A surface that mixes exposed aromatic rings with charged side chains sets a binder an awkward chemical problem. The binder has to cover the oily groups without stranding a charge or a backbone hydrogen-bonding group away from water. The target here, a putative PIN family toxin component of a toxin-antitoxin system from Candidatus Beckwithbacteria, presents such a surface across its helices and loops.

The target sequence is: MTKRLPRLVLDTNVYISAFLFGGNADKCLDLAREGEINLIISSEILLELAEKLSGKFFWTEKDIVKVIRRIGDLATMVQPKQKLECALAGKADYLVTGDKKHLLVLKSFQGIKIINPAELLAISS

The starting design, a helical minibinder of 82 residues, is: MSKEETIAATEEFLYYEGALAKNVARGGRAAEFVNPDVEELAEFKELLKKVKAGEEDVSALLKFPAKSDQHKKFISELKAAQ

Every structure and every change in binding described here is a computed prediction rather than a measurement. Each candidate makes one swap in the working design, meaning the best design so far.

At the outset, the binder's helix 1 covers the target's L20 and F21, and helix 2 lies over the target's F19 and nearby charged residues. Helix 5 joins the binder's F13 around the target's F58.

The first candidate, K73R in helix 5, brings no change in predicted engagement of the target. The lysine rests against the target's F58 and hydrogen-bonds to the S54 side chain and the backbones of S54 and W59. Arginine keeps all of this except the bond to the S54 backbone. Either long, positive side chain seems able to do the job, and the working design keeps K73.

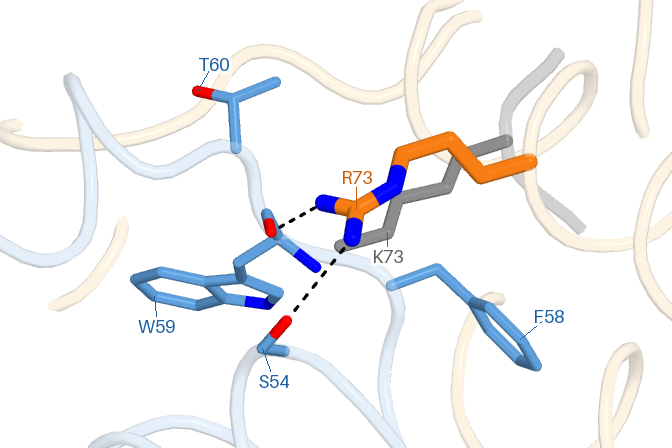
K73R beside the target's S54, F58, W59 and T60, with the old side chain in gray, the new one in orange and target residues in blue. These views use one predicted model apiece and draw its polar contacts as dashes; the text follows the consensus of the predictions, so the two can differ.

The swap A30R, in helix 2, is predicted to weaken binding greatly. Alanine only grazes the target's F19, and arginine finds no lasting partner. Elsewhere, the binder's L20 leaves the target's W59, its R29 loses a hydrogen bond to the backbone of the target's D26, and its D69 leaves the target's T60. A long, charged side chain probably cannot fit here without shifting its neighbors.

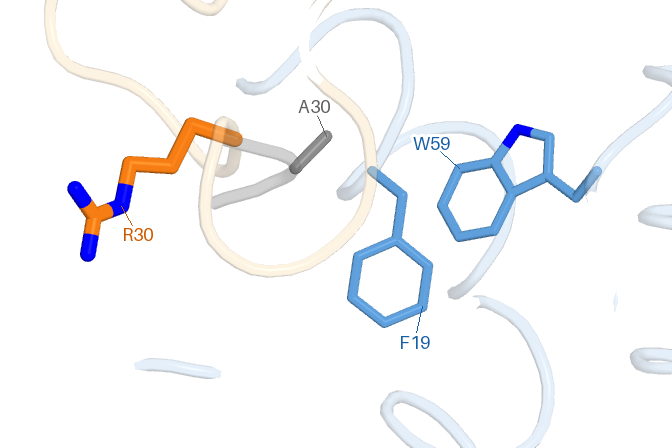
A30R with the target's F19 and W59.

With H71A, in helix 5, modelled binding is probably indistinguishable from that of the working design. Neither histidine nor alanine holds a contact with the target, so trimming the ring has no evident cost at the interface. H71 stays.

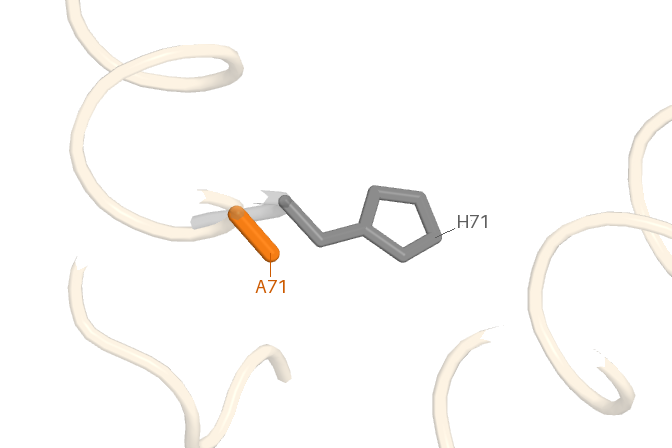
H71A, with no target residue near enough to draw.

The N35R candidate shows better predicted binding. Position 35 lies in the loop after helix 2, where neither asparagine nor arginine touches the target steadily, so the contacts do not explain the gain. A change in the loop's preferred shape or in longer-range electrostatics is possible. R35 enters the working design.

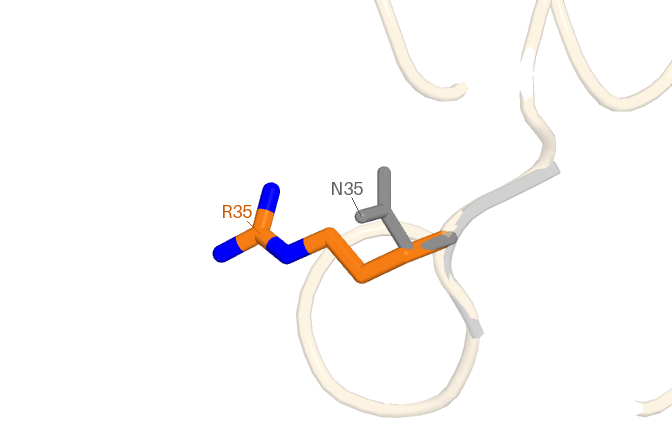
N35R in a binder loop, with no target residue in drawing range.

Next comes R29F in helix 2, which is predicted to give a binder likely tighter than the working design. Arginine packs against the target's F19, D26 and L29 and forms salt bridges with D26 and D30, but it also sits near the like charge of the target's R33. Phenylalanine gives up the salt bridges and lies against the target's F19, L29, R33 and R70, while its backbone hydrogen-bonds to D26.

Other contacts move too. The binder's L20 gains a backbone-to-backbone hydrogen bond with the target's L20, and the binder's N23 now reaches the target's A18 backbone and F21. The binder's L20 and F33 lose their packing with the target's W59 and F19, respectively. Exposed salt bridges often earn little because water competes for both charges, so covering nonpolar surface and removing a repulsion may be the better bargain. F29 is carried forward alongside R35.

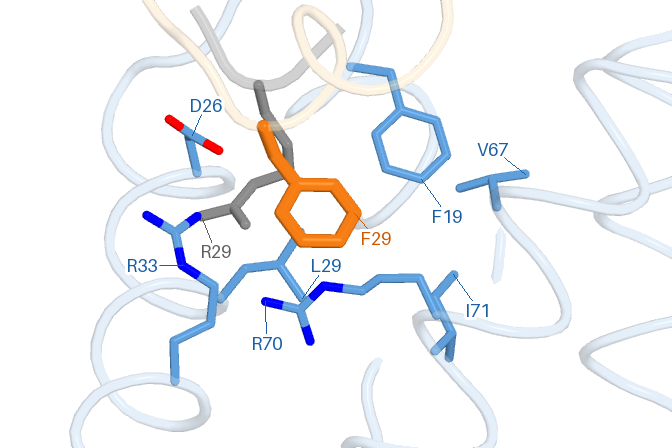
R29F among the target's F19, D26, L29, R33 and R70.

The computed outcome of K63S, in helix 4, is no change in binding. Neither side chain engages the target. The binder's F29 picks up a contact with the target's L74, but an added contact need not mean a better design, and K63 is retained.

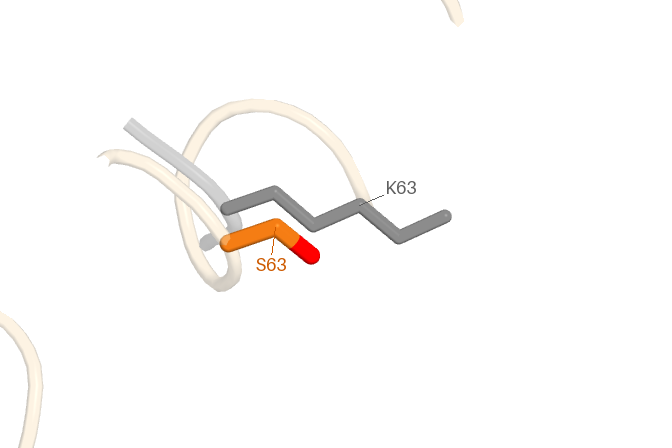
K63S, with no target residue close enough to show.

In helix 1, Y16F is predicted to leave binding about where it is. Tyrosine and phenylalanine both lie against the target's L20, F21 and F57. Since they differ only by a hydroxyl group, the ring appears to supply what this hydrophobic patch needs. The working design keeps Y16.

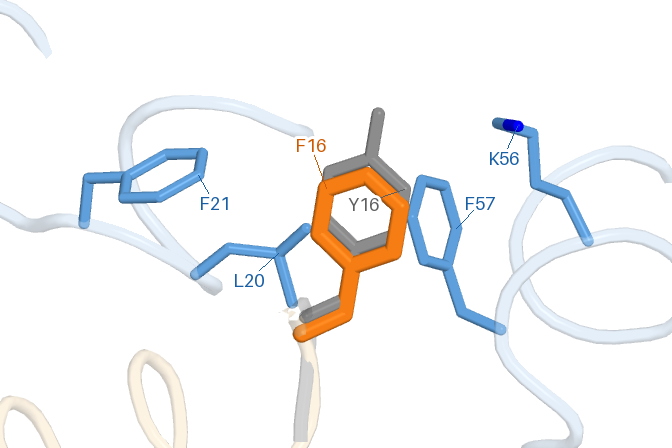
Y16F with the target's L20, F21, K56 and F57.

With A30L, the modelled complex is probably much looser than that of the working design. Alanine by now sits against the target's F19, and leucine extends to W59 and V67 as well. Yet the binder's N23 comes off the target's F21, its E32 loses a salt bridge to the target's R70, and its F33 leaves the target's V67. Charged arginine and oily leucine both fare badly here, which points to size as the problem: a small residue probably lets helix 2 settle close to the target.

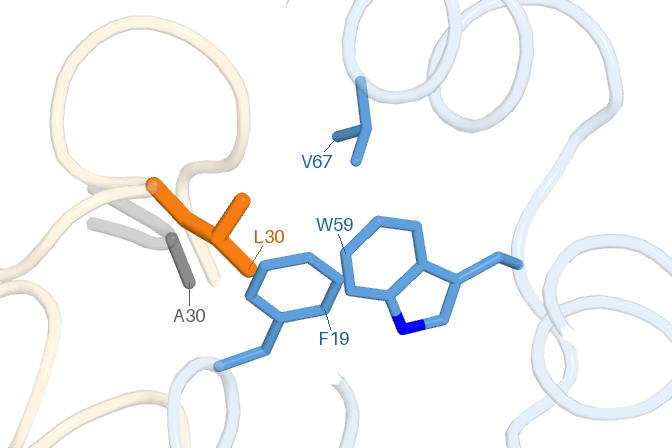
A30L with the target's F19, W59 and V67.

The R35K candidate shows essentially unchanged predicted binding. Like arginine, lysine makes no persistent target contact from this loop. The tie suggests that the earlier gain comes from positive charge or from removing asparagine, though it cannot separate the two. R35 remains.

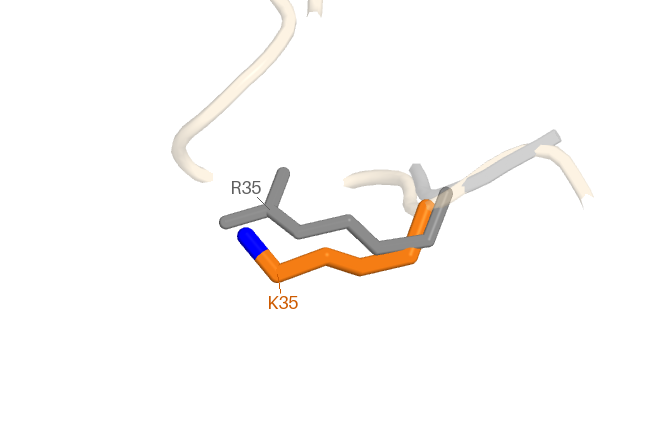
R35K, with no target residue near enough to appear.

N23G, in helix 1, yields a binder that is likely far looser than the working design, according to the prediction. Asparagine hydrogen-bonds to the backbone of the target's A18 and F19 and leans on F21, and glycine loses all of this. The amide probably satisfies backbone polar groups amid an otherwise oily patch. Glycine's flexibility may also unsettle the helix.

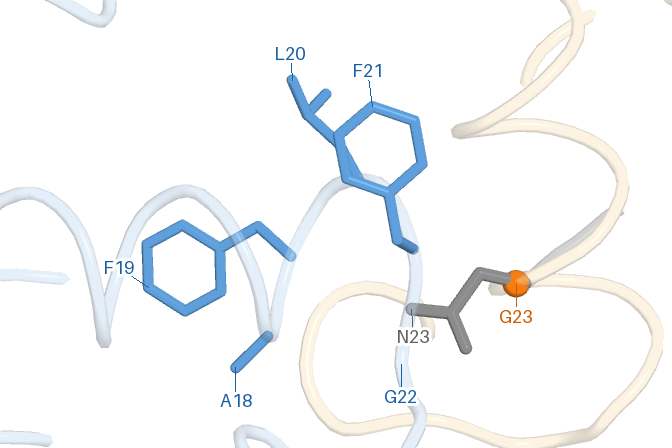
N23G beside the target's A18, F19, L20, F21 and G22.

At the same position, the predicted outcome of N23K is a large loss of binding. Lysine trades the asparagine's contacts for packing against the target's L20, G22 and D26 and a salt bridge with D26. The binder's L20 returns to the target's W59, but hydrogen bonds from the binder's L20, R26 and F29 to the target all disappear. Lysine suits helices well, so helix stability alone is unlikely to explain both results at this position. The short amide's fit to the target backbone is the likelier requirement, and N23 stays.

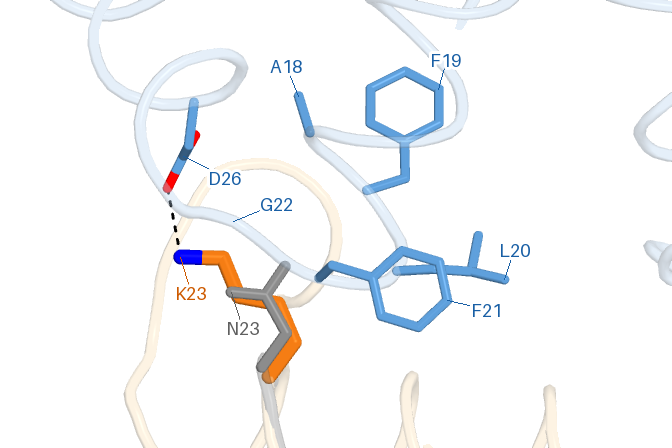
N23K with the target's A18 through G22 and D26.

In helix 2, F33N is predicted to weaken binding. The ring lies across the target's K66, V67 and R70, whereas asparagine reaches only K66 and V67. New contacts from the binder's L20 to the target's W59, and from its F29 backbone to the target's R70, do not make up the difference. Lysine and arginine have nonpolar stems, which a broad ring probably covers better than a small amide does. F33 is kept.

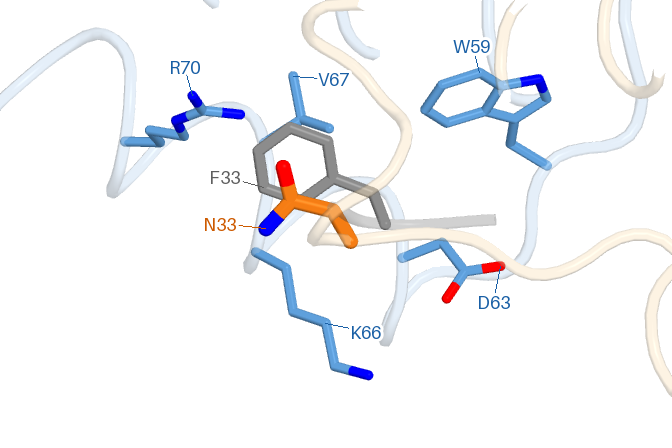
F33N among the target's W59, D63, K66, V67 and R70.

With F74P in helix 5, computed binding is probably far looser than in the working design. Proline still touches the target's F58, as phenylalanine does. However, the binder's Q70, a turn earlier, loses its hydrogen bond to the target's F57 backbone and its packing with F58 and W59. Proline lacks the backbone hydrogen that a helix needs, so it probably distorts this turn and displaces Q70. A new salt bridge from the binder's E32 to the target's R33 does not rescue the candidate.

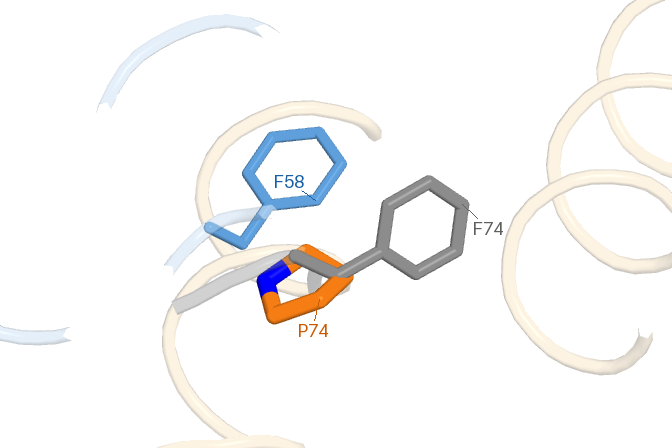
F74P next to the target's F58.

The E32K candidate shows about the same predicted binding. Glutamate in helix 2 forms a salt bridge with the target's R70, while lysine has no stable partner. Meanwhile, the binder's F29 exchanges contact with the target's R33 for L74. Tolerance of a full charge reversal suggests that this salt bridge contributes little. E32 remains in the working design.

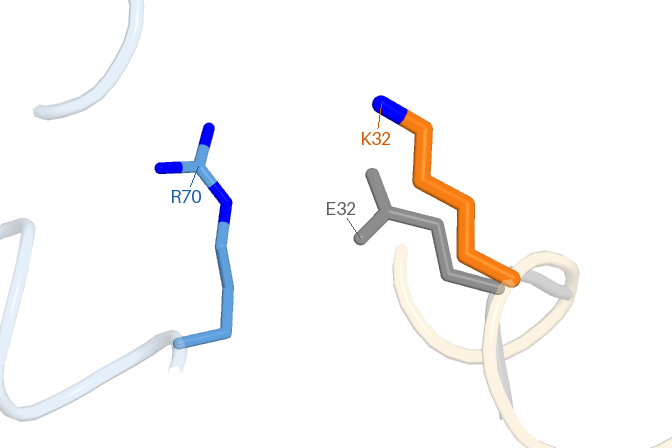
E32K next to the target's R70.

S68A, in the loop before helix 5, is modelled as likely tighter than the working design. Neither serine nor alanine contacts the target steadily, so the effect seems indirect. The binder's L20 regains the target's W59, its F29 reaches the target's I71, and its E32 adds a salt bridge with the target's R33. The binder may seat itself a little differently, though the contacts do not reveal how the swap would cause that. A68 is carried forward.

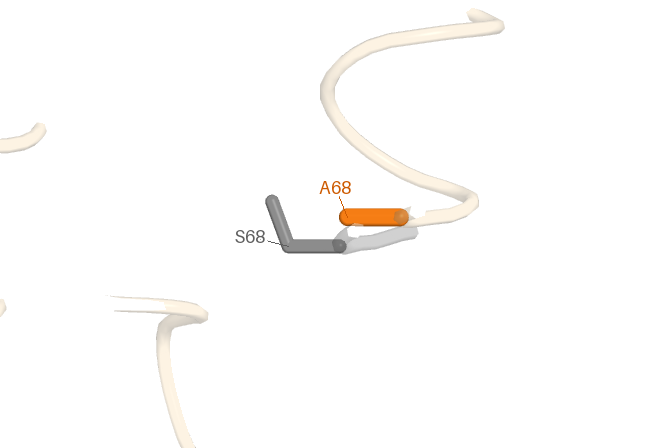
S68A, with no target residue within drawing range.

For F13I in helix 1, the predicted outcome is a large loss of binding. Phenylalanine packs against the target's F58, but the isoleucine candidate cannot be placed on the target with confidence, so its contacts cannot be read. A branched aliphatic side chain may be a poor substitute for a flat ring beside F58, or it may disturb the binder's own fold. F13 stays.

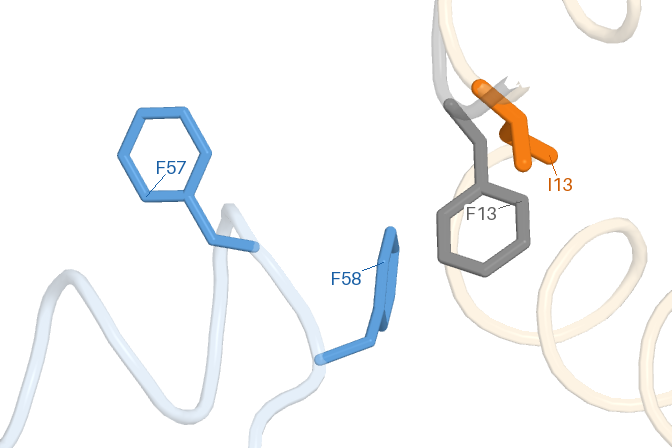
F13I with the target's F57 and F58.

The best design overall carries R29F, N35R and S68A. It is predicted to bind far better than the starting design, and its interface is modelled with confidence.

Its sequence is: MSKEETIAATEEFLYYEGALAKNVARGGFAAEFVRPDVEELAEFKELLKKVKAGEEDVSALLKFPAKADQHKKFISELKAAQ

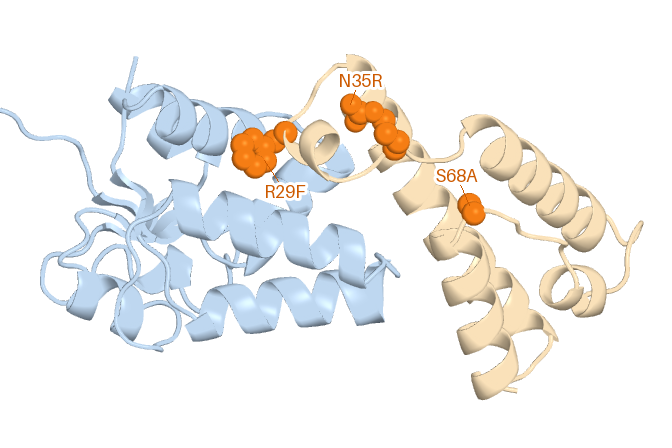
The whole final complex, with the target in pale blue, the binder in pale orange and the side chains that differ from the start as orange spheres.

Against this target, the predictions favor aromatic rings over the nonpolar surfaces. On the binder, that means F13 and F74 beside the target's F58, tyrosine or phenylalanine at position 16 against the target's L20, F21 and F57, and F29 and F33 over the target's F19 and nearby basic side chains. They also favor polar groups that meet the target's backbone, most clearly the binder's N23 and probably its Q70, with either lysine or arginine at position 73. Binder position 30 does best as a small alanine. In the binder's loops, arginine or lysine at 35 and alanine at 68 are favored, for reasons that remain uncertain.

The predictions argue against bulk at binder position 30, glycine or lysine at 23, a small polar residue at 33, isoleucine at 13 and proline at 74. They give little reason to chase salt bridges at the expense of close nonpolar packing and hydrogen bonds to the target's backbone.